# Reading a Helix-and-Loop Surface, One Mutation at a Time

The binder covers a mostly helical face of its target, a DUF86 domain-containing protein from the Bacteroidota/Chlorobiota group. Nearby loops add acidic and aromatic side chains to a surface that also offers greasy patches and polar asparagines. The binder is an antibody Fv, with one heavy and one light chain. Structures and outcomes alike are computed, not measured: each change in binding is inferred from how a structure prediction model rates the variant's interface.

Target sequence: MSKRSDKLLLEDILEAIESILEYTNDITVEEFFTNKKTKDAVVRNFEIIGEAANKLSRELKENNRQVDWQGIIGFRNVIVHDYFGVDYEVVWNIKNNHLPKLKEEIGRLINKY

Starting binder, heavy then light chain: VH: QVQLQESGPGLVAPSQSLSITCTVSGFPLTNYIFNWVRQPPGKGLEWLGMISTDGITAYNSALKSRLSISKDNSKSQVFLKMNSLHTDDTARYYCARGLNLAGGYWGQGTTVTVSS VL: DIVLTQSPASLSASVGETVTITCRASGNIDLRLAWYQQKQGKSPQLLVYYASFLMDGVPSRFSGSGSGTQYSLKINSLQPDDFGSYYCQHTYSEPLTFGGGTKLEIK

Structure prediction before any mutation:
Amino acid sequence: MSKRSDKLLLEDILEAIESILEYTNDITVEEFFTNKKTKDAVVRNFEIIGEAANKLSRELKENNRQVDWQGIIGFRNVIVHDYFGVDYEVVWNIKNNHLPKLKEEIGRLINKY
Amino acid sequence: QVQLQESGPGLVAPSQSLSITCTVSGFPLTNYIFNWVRQPPGKGLEWLGMISTDGITAYNSALKSRLSISKDNSKSQVFLKMNSLHTDDTARYYCARGLNLAGGYWGQGTTVTVSS
Amino acid sequence: DIVLTQSPASLSASVGETVTITCRASGNIDLRLAWYQQKQGKSPQLLVYYASFLMDGVPSRFSGSGSGTQYSLKINSLQPDDFGSYYCQHTYSEPLTFGGGTKLEIK
Repeated sequence: MSKRSDKLLLEDILEAIESILEYTNDITVEEFFTNKKTKDAVVRNFEIIGEAANKLSRELKENNRQVDWQGIIGFRNVIVHDYFGVDYEVVWNIKNNHLPKLKEEIGRLINKY
Repeated sequence: QVQLQESGPGLVAPSQSLSITCTVSGFPLTNYIFNWVRQPPGKGLEWLGMISTDGITAYNSALKSRLSISKDNSKSQVFLKMNSLHTDDTARYYCARGLNLAGGYWGQGTTVTVSS
Repeated sequence: DIVLTQSPASLSASVGETVTITCRASGNIDLRLAWYQQKQGKSPQLLVYYASFLMDGVPSRFSGSGSGTQYSLKINSLQPDDFGSYYCQHTYSEPLTFGGGTKLEIK
């Protein structure tokens, strides 16, 4: 059984979000597509978010339903298609449209616990 | 800035073949998958098939024997060919750039009428 | 083939109301569901992919949800620009079929 606390898992999530935002700061989507190192680092951090969110207690997730935990846990599955590999446009879309709100929610949860 | 434009024959006789070209601009063709979708007049959407970044194709099983999808990366074009046309093939035909396999960005479509 | 059944087939609502459109799959599609809006005479526009992820530029009053075989699109505080047809599509397995559509009309 994992002994890593919900607070530490939330901090893992926040750190991964901040890394994604940092790595993609001030670049265009086309610059992102052409930089293999950045793409790989971003995808890995999305996987870390999903893994950490999956390990959060059921109780924490049930008490905070304003967060789409199922979507977060499934980030890898959203990004990676078995047949076609990684969809980097989806990666970019999630970074722009979903991560800033998630960052705020995770930060609030860290301060609560 | 992302643009997709379908061009096709307009009117085609039954039993003939249909060829539609999707010309894309504002992005490199090689990084994306593409879908073909049609919509008969007053009806819903019907998925026809797709082509991957590496040129792997998949087709609607009901139409597979009549469909061929291909692309030319150097010309920024994706192609749809359909053989043995029926009047039921009358529709507006769309190409769409994939996002999560769905149609993320669509062309305006081109109408093909199959009639004697 | 997985069949998608949308309901209702048509819906009348007033500006400011909240509406929900449903999409039921004949088999598990494991969140691989997209929602589109199509206005009369225009191309479809993707609103939601992977059940709940909004496309860039789609207002937050749109939301997708669901799991397994049951999925919904919810539109809060309807605006005049929201009237038109809505389609779901699964991306789980070939063929990537669409639902039959829901026509949302102003009343």

Numbering runs sequentially along each chain. In the starting model, the light chain lies over target helix residues G71, F75, N77, V78, N93, I94, N97 and H98. The heavy chain covers F33, E89 and V90, along with the loop residues H81, Y83, F84 and D87. Each step below changes the best design so far, called the template.

## The light-chain tyrosines

Light Y49, a framework residue, packs against target V90 and N93 and hydrogen-bonds to N93. Its neighbour Y50, in CDR-L2, packs on target N77 and V78. What happens if both change at once, with Y49L and Y50R? The pair is much less likely to bind, by the model, so the template stays as it is. Neither new side chain settles into a reliable position against the target. Losing two aromatic rings may be the cause, but this step cannot say which loss matters more.

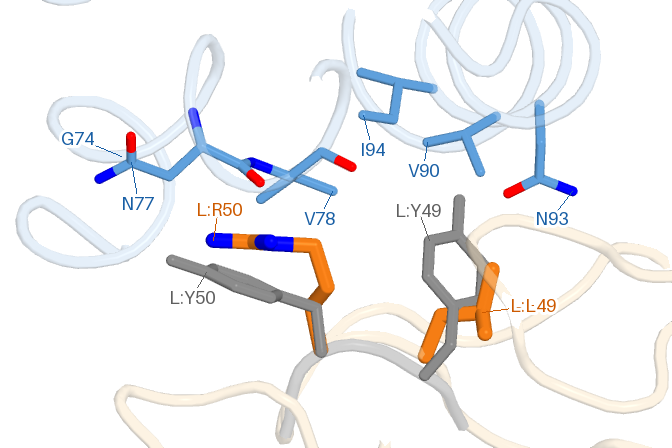
Light Y49L and Y50R laid onto the earlier design's pose, with the old side chains in gray, the new ones in orange and target residues including N77, V78, V90 and N93 in blue. Throughout, dashed lines are the polar contacts of just the one model drawn; some don't hold up in repeat predictions, and the text doesn't count them.

Can position 50 be tested alone, with light Y50P? The proline variant is a poorer predicted binder, and Y50 remains. The model again finds no dependable placement for the new residue, where the tyrosine had rested on target N77 and V78. Proline is smaller and has no aromatic ring, which probably leaves that surface less well covered.

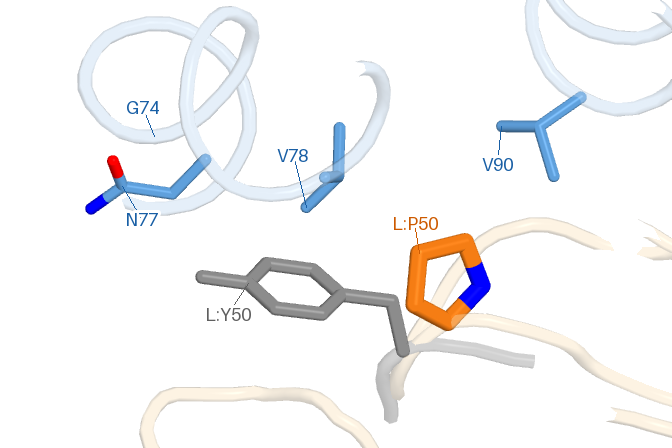
Light Y50P beside target residues G74, N77, V78 and V90.

## Heavy CDR-H3 and the E89 side of the helix

Heavy L99, in CDR-H3, packs on target E89 and V90. Would a tyrosine do the job differently, as L99Y? Predicted binding is improved, and L99Y joins the template. Y99 still covers E89 and V90, and it adds a hydrogen bond to target N93. Tyrosine pairs a broad ring with a polar hydroxyl, which plausibly suits a spot that is part greasy, part polar. The gain has some cost elsewhere: heavy I56 loses its packing on Y83, and light Y49 lets go of N93.

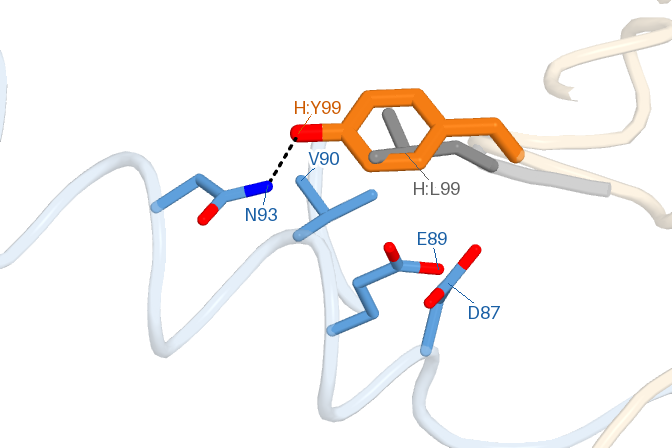
Heavy L99Y beside target residues D87, E89, V90 and N93.

Now consider a charge at the same place: heavy Y99E, together with light R32Y in CDR-L1, where R32 only grazes target N77. How does the pair fare? It is predicted to diminish binding severely, and the template is kept. Neither new residue is placed with confidence. At position 99, the ring and its hydrogen bond to N93 are gone, and a negative charge now sits near the target's own acidic E89, a likely source of repulsion. Light R32Y changed too, so the blame is not yet settled.

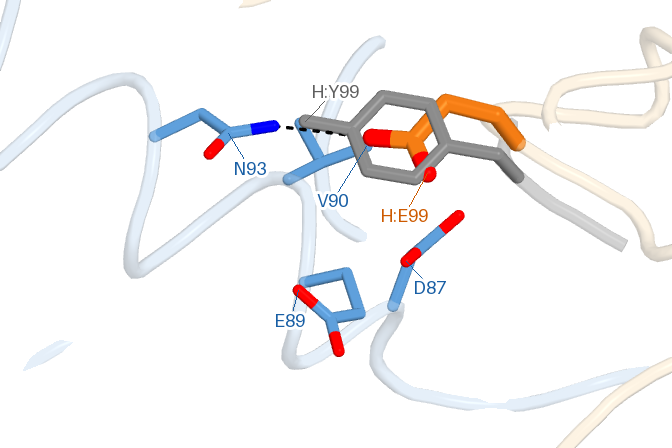
Heavy Y99E beside target residues D87, E89, V90 and N93.

Heavy Y32, in CDR-H1, packs on target F33 and E89, while light F53, in CDR-L2, nestles among G71, F75, I94 and H98. What do heavy Y32M and light F53Y do together? They make a poorer predicted binder, so neither is carried forward. M32 has no lasting contact with the target. Y53 keeps most of its packing and even hydrogen-bonds to the backbone of G71. The lost aromatic contact at heavy 32 may therefore weigh more, though the two mutations are never separated.

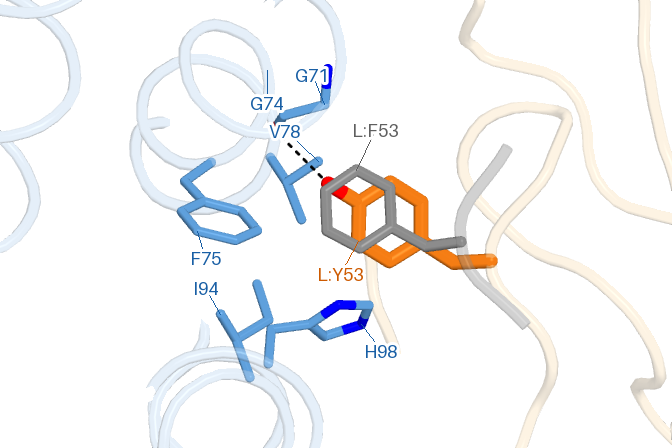
Light F53Y beside target residues G71, G74, F75, V78, I94 and H98.

If a negative charge sits near E89 in one variant, what about a positive one? This step pairs heavy Y99K with light F53H. Predicted binding is sharply reduced, and the template does not change. Both new side chains lose a confident position. Lysine could in principle attract E89, but it cannot replace the tyrosine's ring, which may be what this spot needs. Histidine is also smaller and more polar than the phenylalanine it replaces, so either mutation could be responsible.

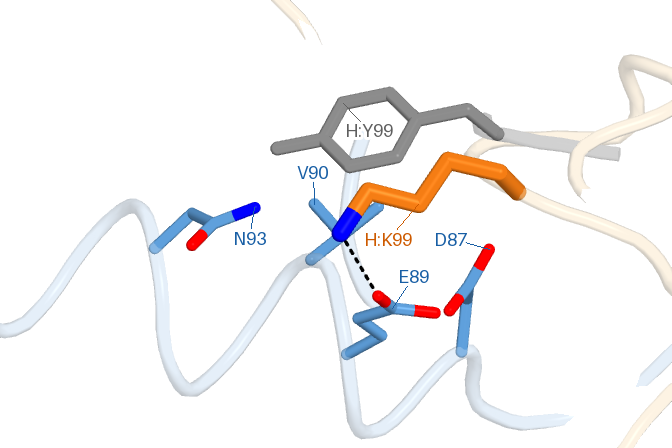
Heavy Y99K beside target residues D87, E89, V90 and N93.

## The light-chain rim

Light R32Y appeared earlier beside Y99E; what does it do alone? Predicted binding is essentially unchanged, and R32 stays. Y32 packs on target N77, where the arginine only brushed it, yet this extra contact brings no visible benefit. The result also sheds light on the earlier pair: since R32Y is neutral by itself, the severe loss there points to Y99E.

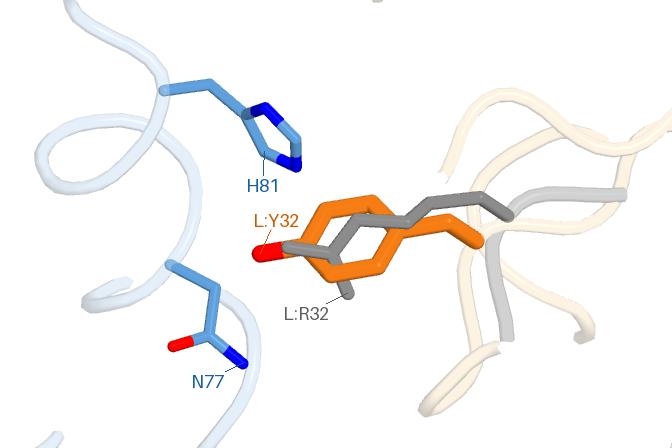
Light R32Y beside target residues N77 and H81.

Light E94, in CDR-L3, packs on target Y83. Does it matter if its charge is swapped for a greasy side chain, as E94I? By the model, the variant is about as likely to bind as before, so the template keeps E94. The isoleucine makes no lasting contact with the target, which suggests that the glutamate's packing on Y83 contributes little.

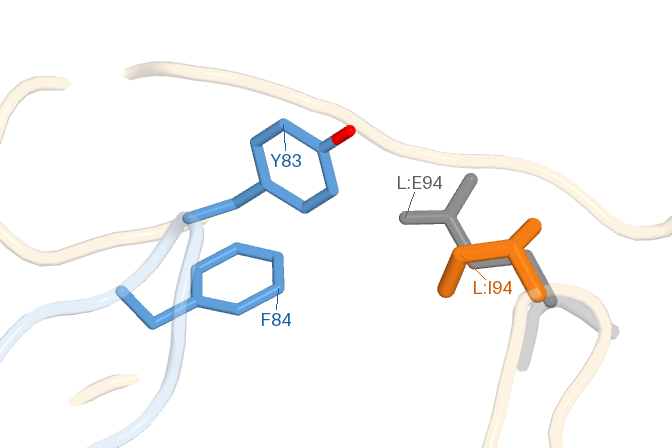
Light E94I beside target residues Y83 and F84.

## Polar contacts in CDR-H3 and CDR-L2

Heavy R97 forms a salt bridge with target E89, and heavy L101 packs on H81 and F84. How does the interface cope with R97A and L101V together? It is far less likely to bind, by the model, and both original residues are retained. Neither replacement holds a confident position. Alanine has no charge with which to answer E89, a probable part of the loss, while valine is a smaller greasy residue than leucine. The step does not divide the damage between them.

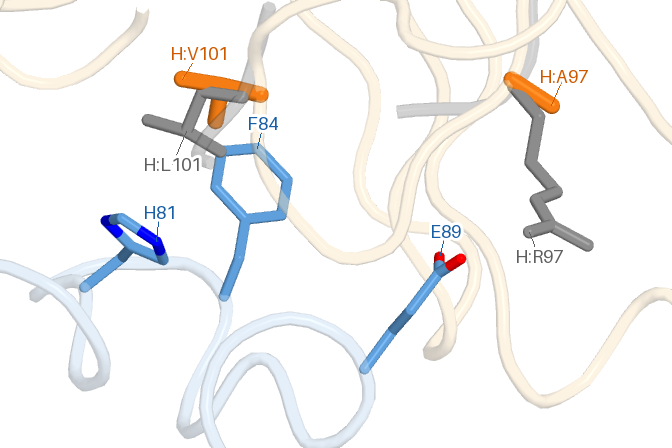
Heavy L101V and R97A laid onto the earlier design's pose, beside target residues H81, F84 and E89.

On the light chain, CDR-L2 places S52 near target D68 without a firm contact, and D56 hydrogen-bonds to N97. What follows from S52N and D56N? The pair is predicted to boost binding, and both mutations enter the template. N52 now hydrogen-bonds to D68, and N56 keeps the bond to N97 without carrying a charge. Asparagine's longer polar side chain may help position 52 reach D68, but the two changes arrive together and neither can claim the gain.

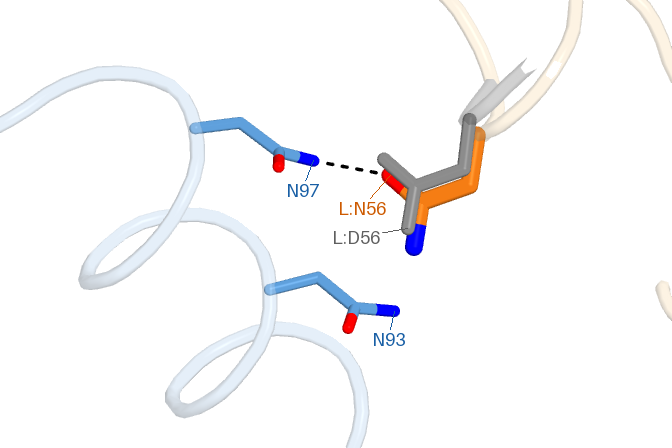
Light D56N beside target residues N93 and N97.

Heavy N100, in CDR-H3, makes two hydrogen bonds: its side chain to the backbone of target V78, and its own backbone to D87. What if the side chain is removed with N100G, while light R32 becomes R32D? Predicted binding holds level, and the template stands. G100 keeps the backbone bond to D87 but has no side chain to reach V78, and D32 makes no steady contact. Light Y50 picks up packing on G74, which might offset some of the loss.

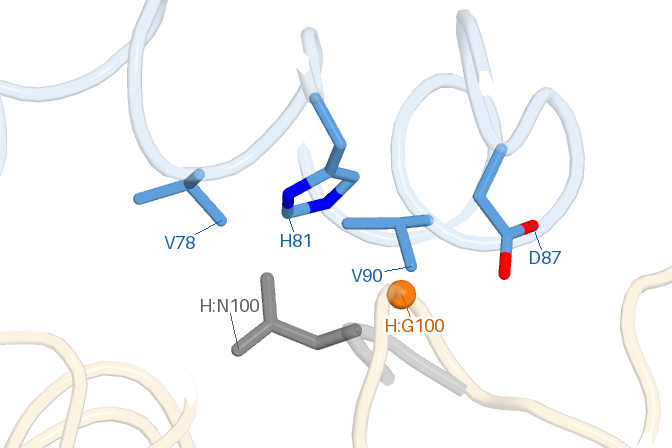
Heavy N100G beside target residues V78, H81, D87 and V90.

Suppose position 100 keeps a polar side chain, but a smaller one: N100S, alone. This is a better predicted binder, and S100 becomes part of the template. Both hydrogen bonds survive, to the V78 backbone and to D87. Light R32 now packs on N77 and light Y50 on G74. Serine's compactness may let the chains settle more closely, though the contacts at position 100 itself do not account for the gain.

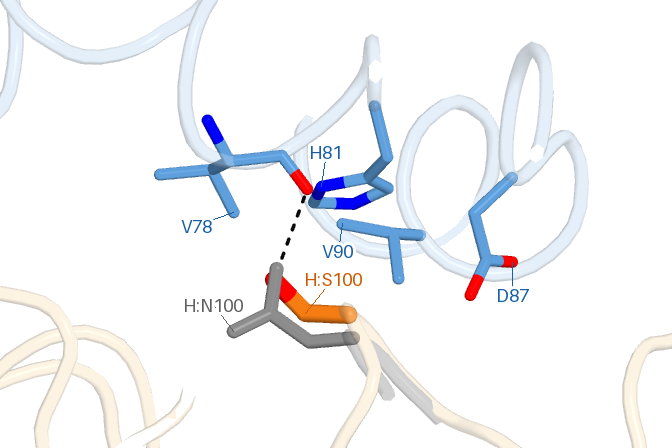
Heavy N100S beside target residues V78, H81, D87 and V90.

## CDR-H1, CDR-H2 and the F84 loop

Heavy N31, in CDR-H1, packs on target F33, and light L31, in CDR-L1, packs on Q70. Do they tolerate trimming to N31S and L31V? Predicted binding is reduced, and the template keeps both originals. V31 still covers Q70, while S31 scarcely meets F33. The shorter heavy-chain side chain is thus the likelier weak point, but no variant tests it alone.

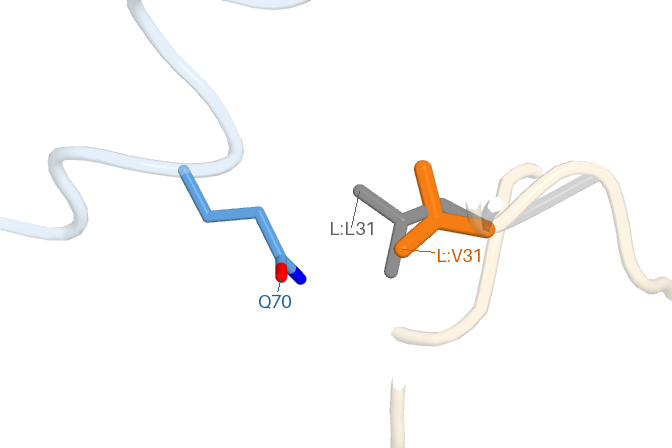
Light L31V beside target residue Q70.

Heavy I33, also in CDR-H1, packs on target F84, whereas light L96, in CDR-L3, has no steady contact with the target. What becomes of the design with I33G and L96Q? Predicted binding is improved, and both mutations are carried forward. The contacts do not explain this: G33 gives up the packing on F84, and Q96 touches the target no more than L96 did.

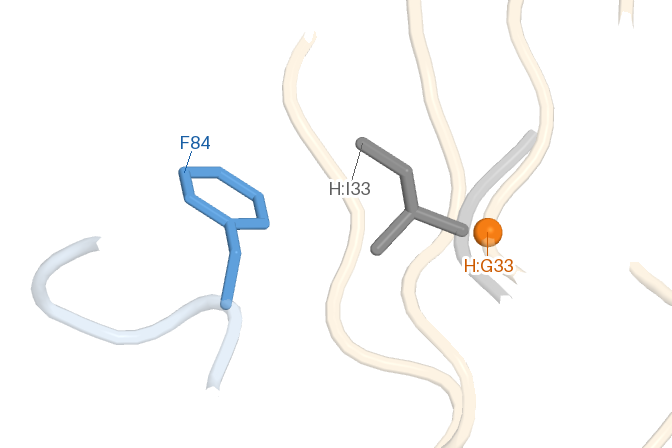
Heavy I33G beside target residue F84.

Light Y50 now packs on G74, N77 and V78, and heavy Y105, in CDR-H3, grazes E89. Can both be greasy instead, with light Y50M and heavy Y105L? The result is a poorer predicted binder, and the template holds. M50 stays on N77 and V78 but loses G74, and L105 has no steady contact. A flexible methionine may cover this surface less fully than a flat ring, though Y105L could share the blame.

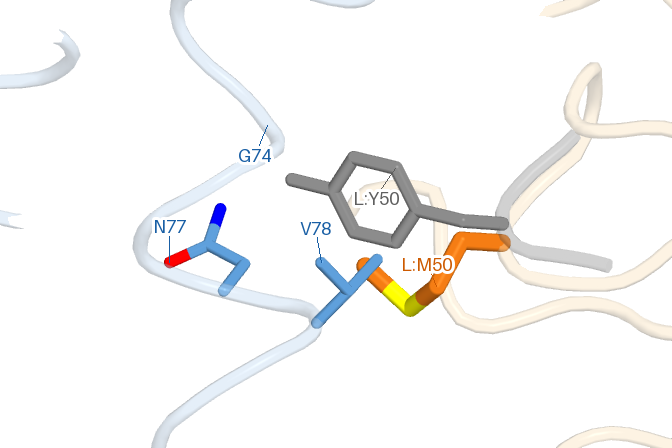
Light Y50M beside target residues G74, N77 and V78.

Heavy M50, in CDR-H2, packs on target F84. Would a large aromatic side chain serve better there, as M50W? The model expects weaker binding, so M50 stays. W50 still packs on F84, and light Y50 even gains a hydrogen bond to N77, but light E94 loses its packing on F84. Tryptophan's bulk may crowd this corner.

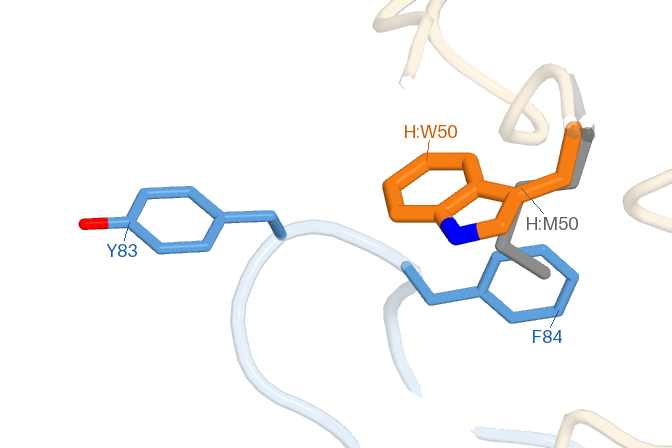
Heavy M50W beside target residues Y83 and F84.

The best design is therefore the template carrying heavy I33G, L99Y and N100S with light S52N, D56N and L96Q. It is a far better predicted binder than the starting design.

Final binder, heavy then light chain: VH: QVQLQESGPGLVAPSQSLSITCTVSGFPLTNYGFNWVRQPPGKGLEWLGMISTDGITAYNSALKSRLSISKDNSKSQVFLKMNSLHTDDTARYYCARGYSLAGGYWGQGTTVTVSS VL: DIVLTQSPASLSASVGETVTITCRASGNIDLRLAWYQQKQGKSPQLLVYYANFLMNGVPSRFSGSGSGTQYSLKINSLQPDDFGSYYCQHTYSEPQTFGGGTKLEIK

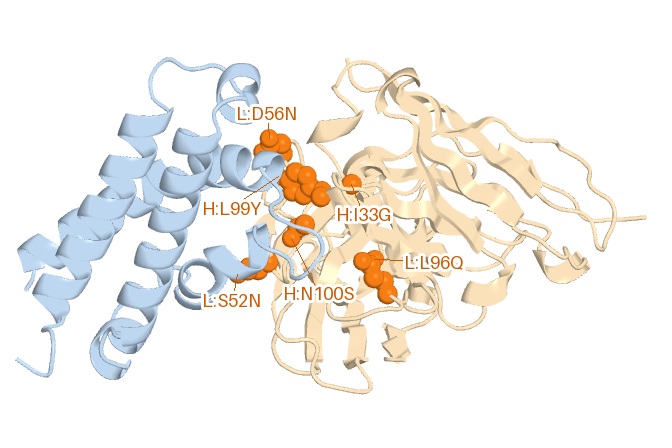
The whole final complex, with the target in pale blue, the binder in pale orange and the side chains that differ from the start as orange spheres.

## What this target wants from a binder

The predictions favor an aromatic, hydrogen-bonding residue at heavy 99, where tyrosine spans E89, V90 and N93. Glutamate looks harmful there, and lysine did badly in company with another mutation. Beside it, heavy 100 favors a small polar side chain: serine keeps the bond to the V78 backbone.

Light 50 favors tyrosine over G74, N77 and V78; arginine, proline and methionine all fared worse, although only proline was tested alone. At light 52 and 56, asparagines facing D68 and N97 are favored as a pair.

Other lessons are less certain. Keeping heavy R97 opposite E89 and heavy L101 against H81 and F84 looks prudent, as does keeping light F53 in its greasy pocket and heavy Y32 on F33, but none of these was tested alone. Heavy 50 favors methionine over bulky tryptophan near F84. Light 32 and 94 seem more forgiving. The benefit of heavy I33G with light L96Q remains unexplained, a reminder that more contact does not always mean better predicted binding.